# Fitting a nanobody to V-type ATP synthase subunit F

The site on bacterial V-type ATP synthase subunit F posed a problem of mixed chemistry. Its helices, strands and loops put greasy side chains close to glutamates and backbone polar groups. A binder has to cover nonpolar surface like this without burying polar atoms that then lack a partner.

Target sequence: MSKIVIVGEKEDILPYQSIGVEIEPVKTVADTIVVLRKVAQSPDVGMILITENMAEQCLDTITELRSRTSVAITIIPTEQGSRHTGTMDLNKEIARSVGLDIVTKE

Starting nanobody: QVQLQESGGGLVQAGGSLRLSCAVSGITFSAAQLYWYRQAPGKQRELVAIILNADSILYADSAKGRFTISRDNTKNTVYLQMDNLKPEDTAVYYCNAYVDGSRYWGQGTQVTVSS

Backbone model:
Amino acid sequence: MSKIVIVGEKEDILPYQSIGVEIEPVKTVADTIVVLRKVAQSPDVGMILITENMAEQCLDTITELRSRTSVAITIIPTEQGSRHTGTMDLNKEIARSVGLDIVTKE
Amino acid sequence: QVQLQESGGGLVQAGGSLRLSCAVSGITFSAAQLYWYRQAPGKQRELVAIILNADSILYADSAKGRFTISRDNTKNTVYLQMDNLKPEDTAVYYCNAYVDGSRYWGQGTQVTVSS
């Protein structure tokens, strides 16, 4: 049976442990890219699940790996859902999520 | 406008079966990931079953061998067939769809399993 590996920040991926996936916690975009390339080349891995917040920052790598390997790479939601769906909305979401407005911290 | 509506819940004796349905409108259903969650009184909501893109299916340990998730893209409906039900399966069951970066929830359907 091929493994399924889930990649994302620890708090977002822990709920999936009960589904029989192997977790790969990551914190930075650089670490995520390294992990994706390593896991996608592993012969015992058939699928990678990656949280949307990490996938947004690694789309070029994901596209490359989909074209070069047989591993299925699927983007999954975080616990909070779709916090960041586009570049235009990012600063608005950050201001709403932080206890202090970005404007008040300048 | 996205709508998810669960149905098929009810009261059933232990060992019985129920089939839950979730009718979905307002999205590209064939491209969606489809989830079933449940929440028992006083407990955290937990994953039960998932259909990912390309029809890969995952089950929680508590559901394996007893529950079957399926989808019908012609009816825009996801199902959860629940067999050999136990009192601990008593919960509100929610369907959930993830598509185009957005997650959408149904209102839930009550499942009650008596001993």

All the structures and binding outcomes below came from computation, and none was measured. Numbering is sequential along each chain and follows no antibody scheme. Each mutant was built on, and compared with, the best design up to that point, called the reference.

## 1. Y98Q

Y98Q, in the binder's CDR3, sent computed binding sharply down. The tyrosine had hydrogen-bonded to target E52 while lying against E52, I76 and P77, and the mutant could not be docked with confidence. Glutamine can still donate a hydrogen bond, so the missing piece was probably the ring's reach and flat surface.

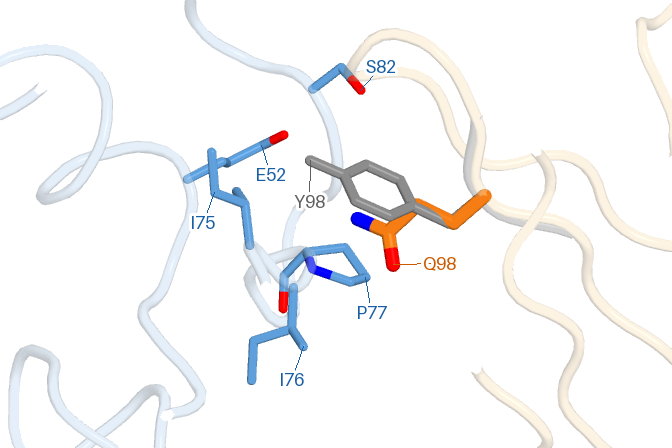
Y98Q near target E52, I76 and P77, with the old side chain gray, the new one orange and target residues blue. Dashes in these pictures mark polar contacts in a single prediction; the text goes by what most predictions agree on, which may be fewer bonds.

## 2. L58F and Y59M

With L58F and Y59M together in CDR2, the modelled interaction got weaker. Binder L58 had rested on target I19, while binder Y59 only grazed target S18 and I19. No reliable pose emerged. Phenylalanine may have been too bulky beside I19, but the two changes could not be judged separately.

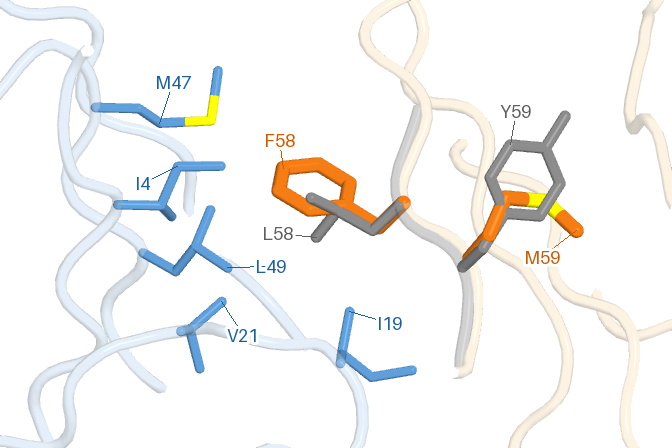
L58F and Y59M with target I4, I19, V21, M47 and L49.

## 3. Y98N

Y98N made the modelled interaction much weaker. As with glutamine, no trustworthy pose remained. Asparagine is shorter still, and a small amide seemed unable to reach target E52 and cover I76 and P77 as the tyrosine had.

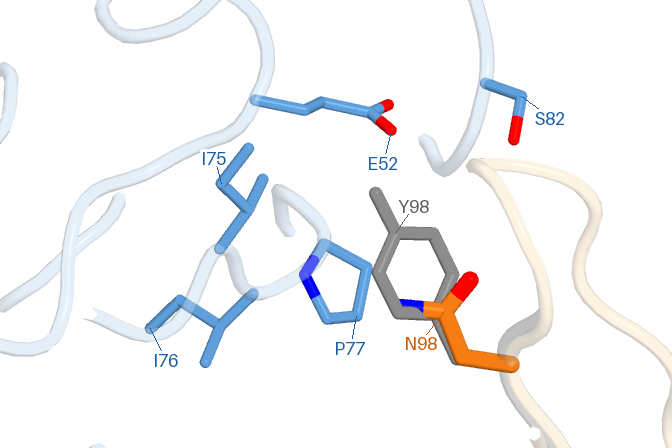
Y98N beside target E52, I75, I76 and P77.

## 4. R103Q

Computed binding went up with R103Q in CDR3. The arginine had leaned on target P77; glutamine kept that contact and added a hydrogen bond to the backbone of target T78. The shorter, neutral side chain plausibly suited the spacing of this loop, although the pose also shifted and binder L52 left target T74. This mutant became the reference.

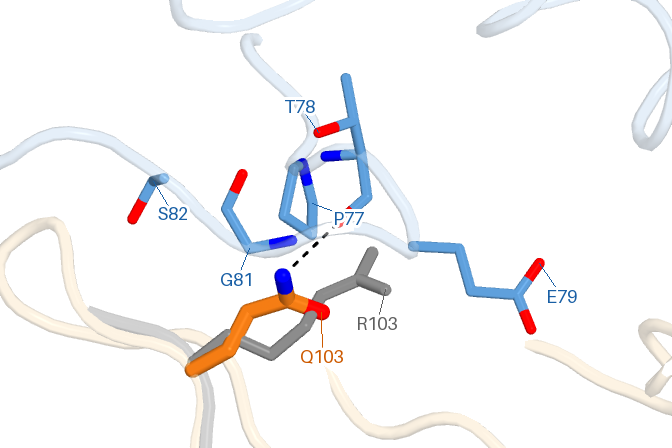
R103Q alongside target P77, T78 and E79.

## 5. Q33L

Q33L in CDR1 lowered computed binding. Glutamine had hydrogen-bonded to the backbone of target I75, whereas leucine merely brushed T74, I75 and I76. A hydrocarbon side chain cannot satisfy a backbone polar group, which likely explained the drop. A new hydrogen bond between binder Y35 and target Y16 did not make up for it.

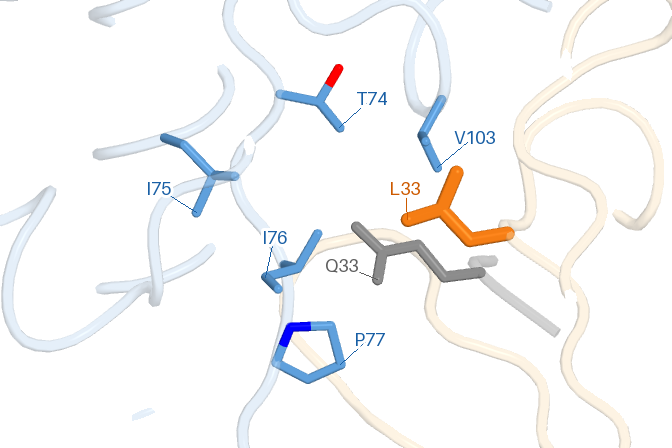
Q33L next to target T74, I75, I76 and P77.

## 6. Y35I

The modelled interaction became far weaker with Y35I. This CDR1 tyrosine had sat against target P77, and without it the binder found no dependable placement. Aromatic faces pair well with proline rings, and the shorter, branched isoleucine probably could not reproduce that fit.

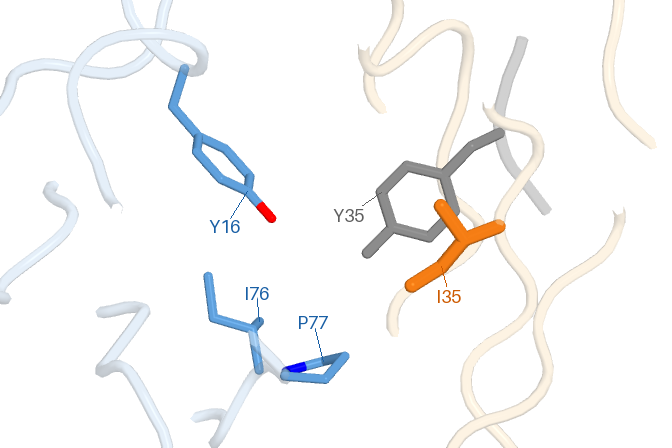
Y35I with target Y16, I76 and P77.

## 7. Y35R

Y35R drove computed binding steeply down. Arginine has length and a flat end group, yet the pose was again too uncertain to interpret. A flexible, charged side chain was presumably a poor substitute for tyrosine against the nonpolar ring of target P77.

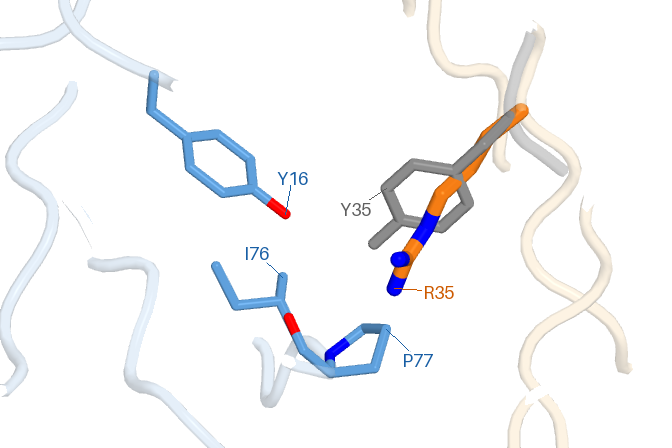
Y35R near target Y16, I76 and P77.

## 8. I50T

After I50T in CDR2, the modelled interaction was weaker. Isoleucine had pressed against target Y16, but threonine made no consistent contact with the target. Both branch at the beta carbon, so the likely cost was the loss of nonpolar bulk against the aromatic ring.

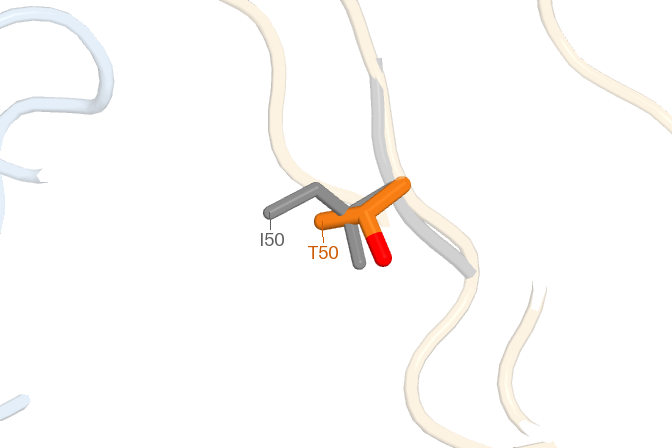
Close-up of the binder's I50T change.

## 9. Y98W and G101F

Pairing Y98W with G101F in CDR3 brought computed binding down. Tryptophan covered target E52, I75, I76 and P77 but lacked the tyrosine's hydrogen bond to E52. Phenylalanine reached target E52 and A95, while the glycine's backbone hydrogen bond to target S82 disappeared. The added packing may not have repaid the lost polar contacts, though neither change was tested alone.

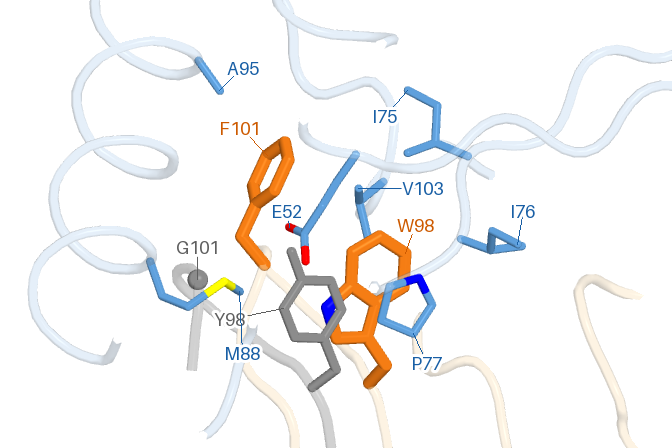
Y98W and G101F among target E52, I75, I76, P77 and A95.

## 10. L52P

L52P in CDR2 weakened the modelled interaction severely. In the reference, the leucine lay against target L49. Proline only skimmed target M47 and T74, and the binder moved. Besides shortening the side chain, proline restricts the backbone and removes its NH, so it may have distorted CDR2 as well.

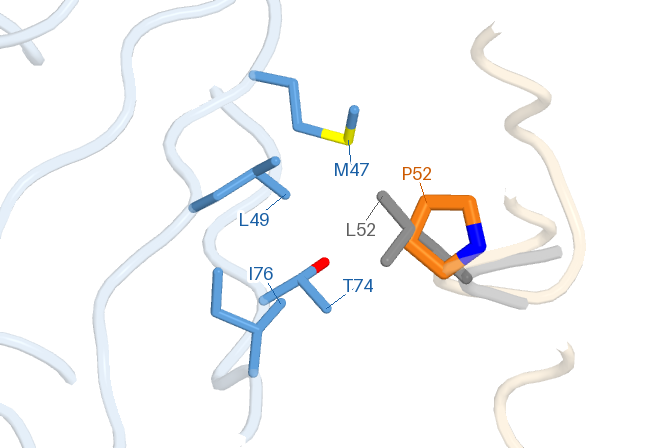
L52P with target M47, L49, T74 and I76.

## 11. S102G and Q103G

Computed binding fell a long way with S102G and Q103G in CDR3. Binder S102 had been in marginal contact with target S82, and binder Q103 had engaged target P77 and the T78 backbone. Neither glycine held a lasting contact, and the pose changed. Glutamine had more to lose, but consecutive glycines could also have loosened the loop.

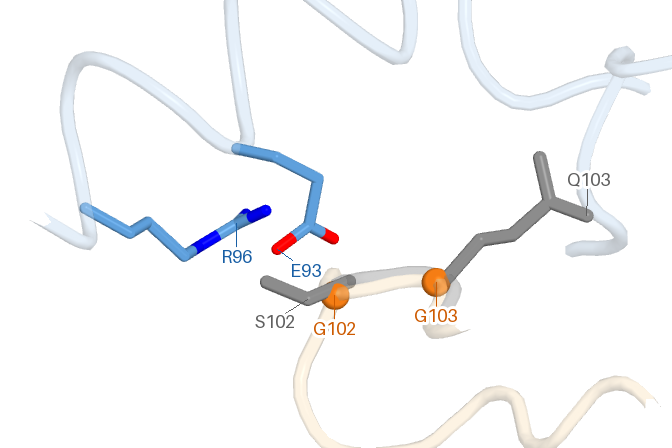
S102G and Q103G with target E93 and R96.

## 12. Y35L

Y35L left the modelled interaction much weaker. The tyrosine's contact with target P77 gave way to another unresolved pose. Taken with isoleucine and arginine, this suggested that neither greasiness nor length was enough, and that the position depended on tyrosine's particular shape or chemistry.

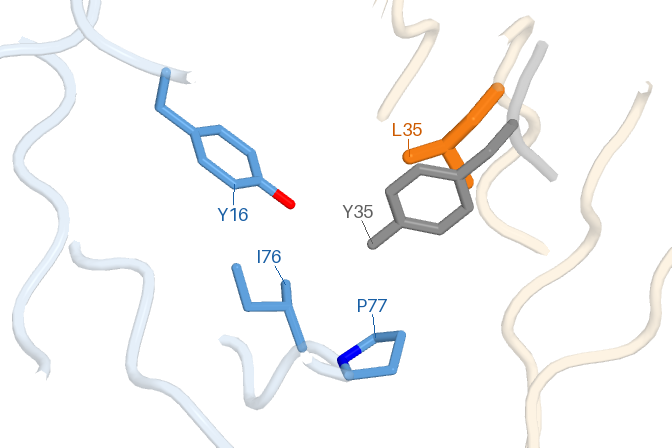
Y35L beside target Y16, I76 and P77.

## 13. S56T and G101W

With S56T in CDR2 and G101W in CDR3, the modelled interaction got stronger. Serine had hardly reached target M47, while threonine, with its extra methyl group, settled against it. Tryptophan traded the glycine's backbone hydrogen bond to target S82 for packing on target E52, E56, L59 and I75.

The broad indole ring could plausibly cover both the nonpolar residues and the glutamates' methylene groups. Unlike the earlier phenylalanine at this position, it also had binder Y98 beside it. The gain belonged to the pair of changes, and both were carried into the new reference.

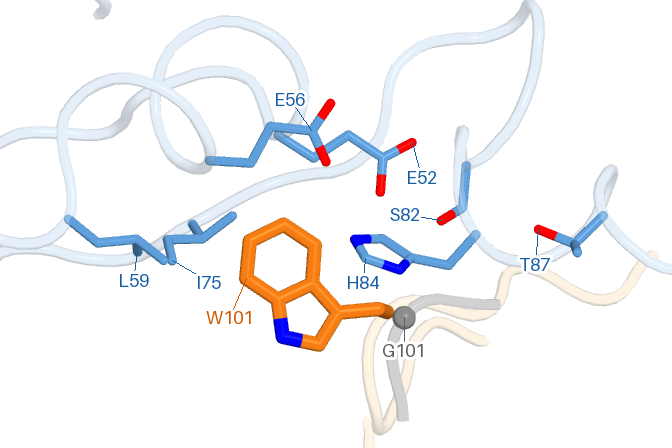
G101W with target E52, E56, L59, I75 and S82.

## 14. W101G and Q103E

Combining W101G and Q103E in CDR3 cut computed binding heavily. Glycine gave up the tryptophan's packing, only grazing target E52 and H84, and binder Y98 stopped packing on E52. Glutamate stayed on target P77 but lost the bond to the T78 backbone. A carboxylate cannot donate a hydrogen bond and might be repelled by nearby target E79, so either change could have contributed.

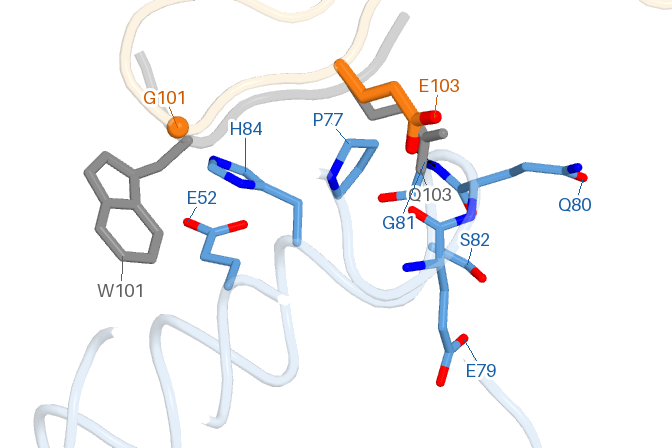
W101G and Q103E near target E52, P77, E79 and H84.

## 15. A31G

A31G in CDR1 left computed binding essentially unchanged. Neither alanine nor glycine made persistent contact with the target, so the methyl group apparently mattered little. The reference kept its alanine.

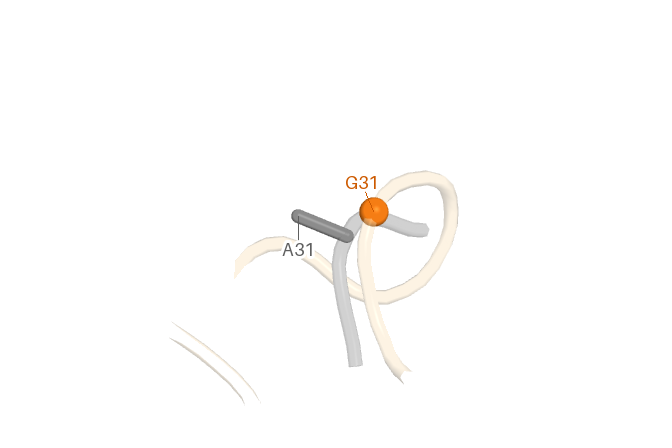
Close-up of the binder's A31G change.

## 16. Q33F

The modelled interaction weakened greatly with Q33F. Phenylalanine lay against target T74 but could not keep the hydrogen bond to the I75 backbone. The binder shifted, pulling its L52 off target L49 and its W101 off target E56 and L59. Like leucine, this side chain removed a polar anchor, and its bulk may have displaced other contacts too.

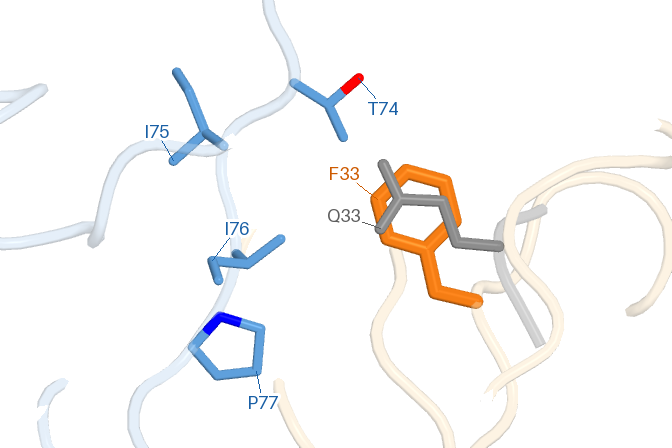
Q33F next to target T74, I75, I76 and P77.

## 17. Y35F and L52N

Y35F in CDR1 with L52N in CDR2 took computed binding far down. Phenylalanine met target I76 instead of P77, and asparagine left target L49 for faint contacts with M47, A72 and T74. In the altered pose, binder Q33, T56 and L58 picked up target T74, A72 and I4, respectively. However, binder I50 lost target Y16, L58 lost target I19, and D61 lost its backbone hydrogen bond with target S18. Either the missing hydroxyl or the polar replacement for leucine could have caused the slip.

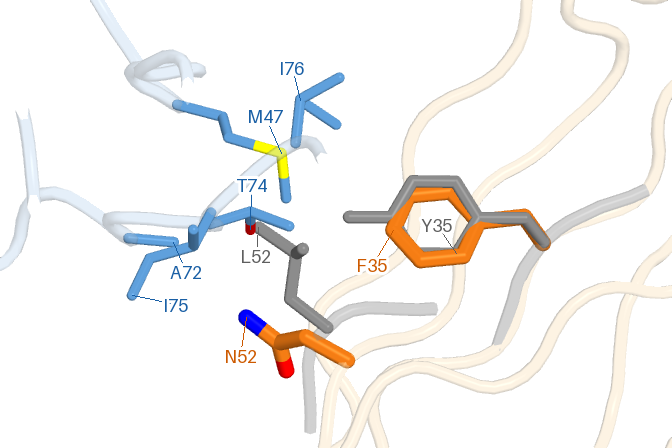
Y35F and L52N with target M47, A72, T74, I75 and I76.

## The resulting design

The best design carried S56T, G101W and R103Q. Its computed binding was far above that of the starting nanobody, although the predicted interface was only moderately confident.

Final nanobody: QVQLQESGGGLVQAGGSLRLSCAVSGITFSAAQLYWYRQAPGKQRELVAIILNADTILYADSAKGRFTISRDNTKNTVYLQMDNLKPEDTAVYYCNAYVDWSQYWGQGTQVTVSS

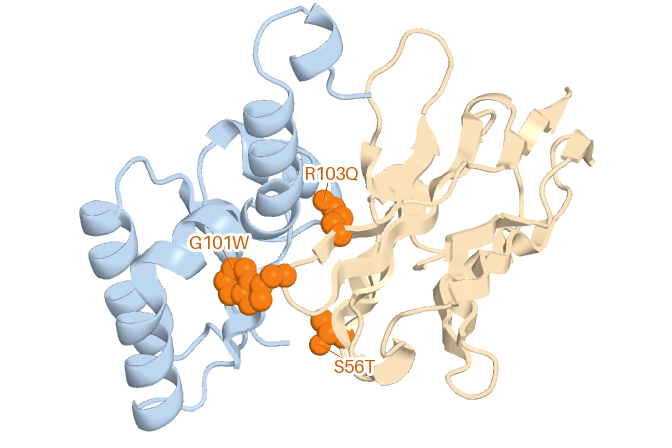
The final complex, with the target pale blue, the binder pale orange and side chains that differ from the start as orange spheres.

## What this target wants from a binder

Around the target's I75 to T78 stretch, the predictions favored tyrosines and glutamines. Binder Y35 and Y98 both lay against target P77, with Y98 also hydrogen-bonding to target E52. Binder Q33 and Q103 bonded to the target backbone at I75 and T78.

The neighboring surface called for nonpolar packing: binder I50 on target Y16, L52 on target L49, and L58 on target I19. Binder W101, across target E52, E56, L59 and I75, and binder T56, on target M47, were favored as a pair. The framework also took part, with binder L47 on target P15, Y16 and I19, W105 on target E79, and D61 bonded backbone to backbone with target S18, though none of these was varied.

The predictions argued against replacing either tyrosine with a nonaromatic residue, making binder position 33 hydrophobic, shrinking I50 to threonine or putting proline at 52. Glycine or glutamate at binder position 103 also fared badly, though only alongside other changes. Added bulk was favored only when the tyrosine and glutamine anchors stayed in place.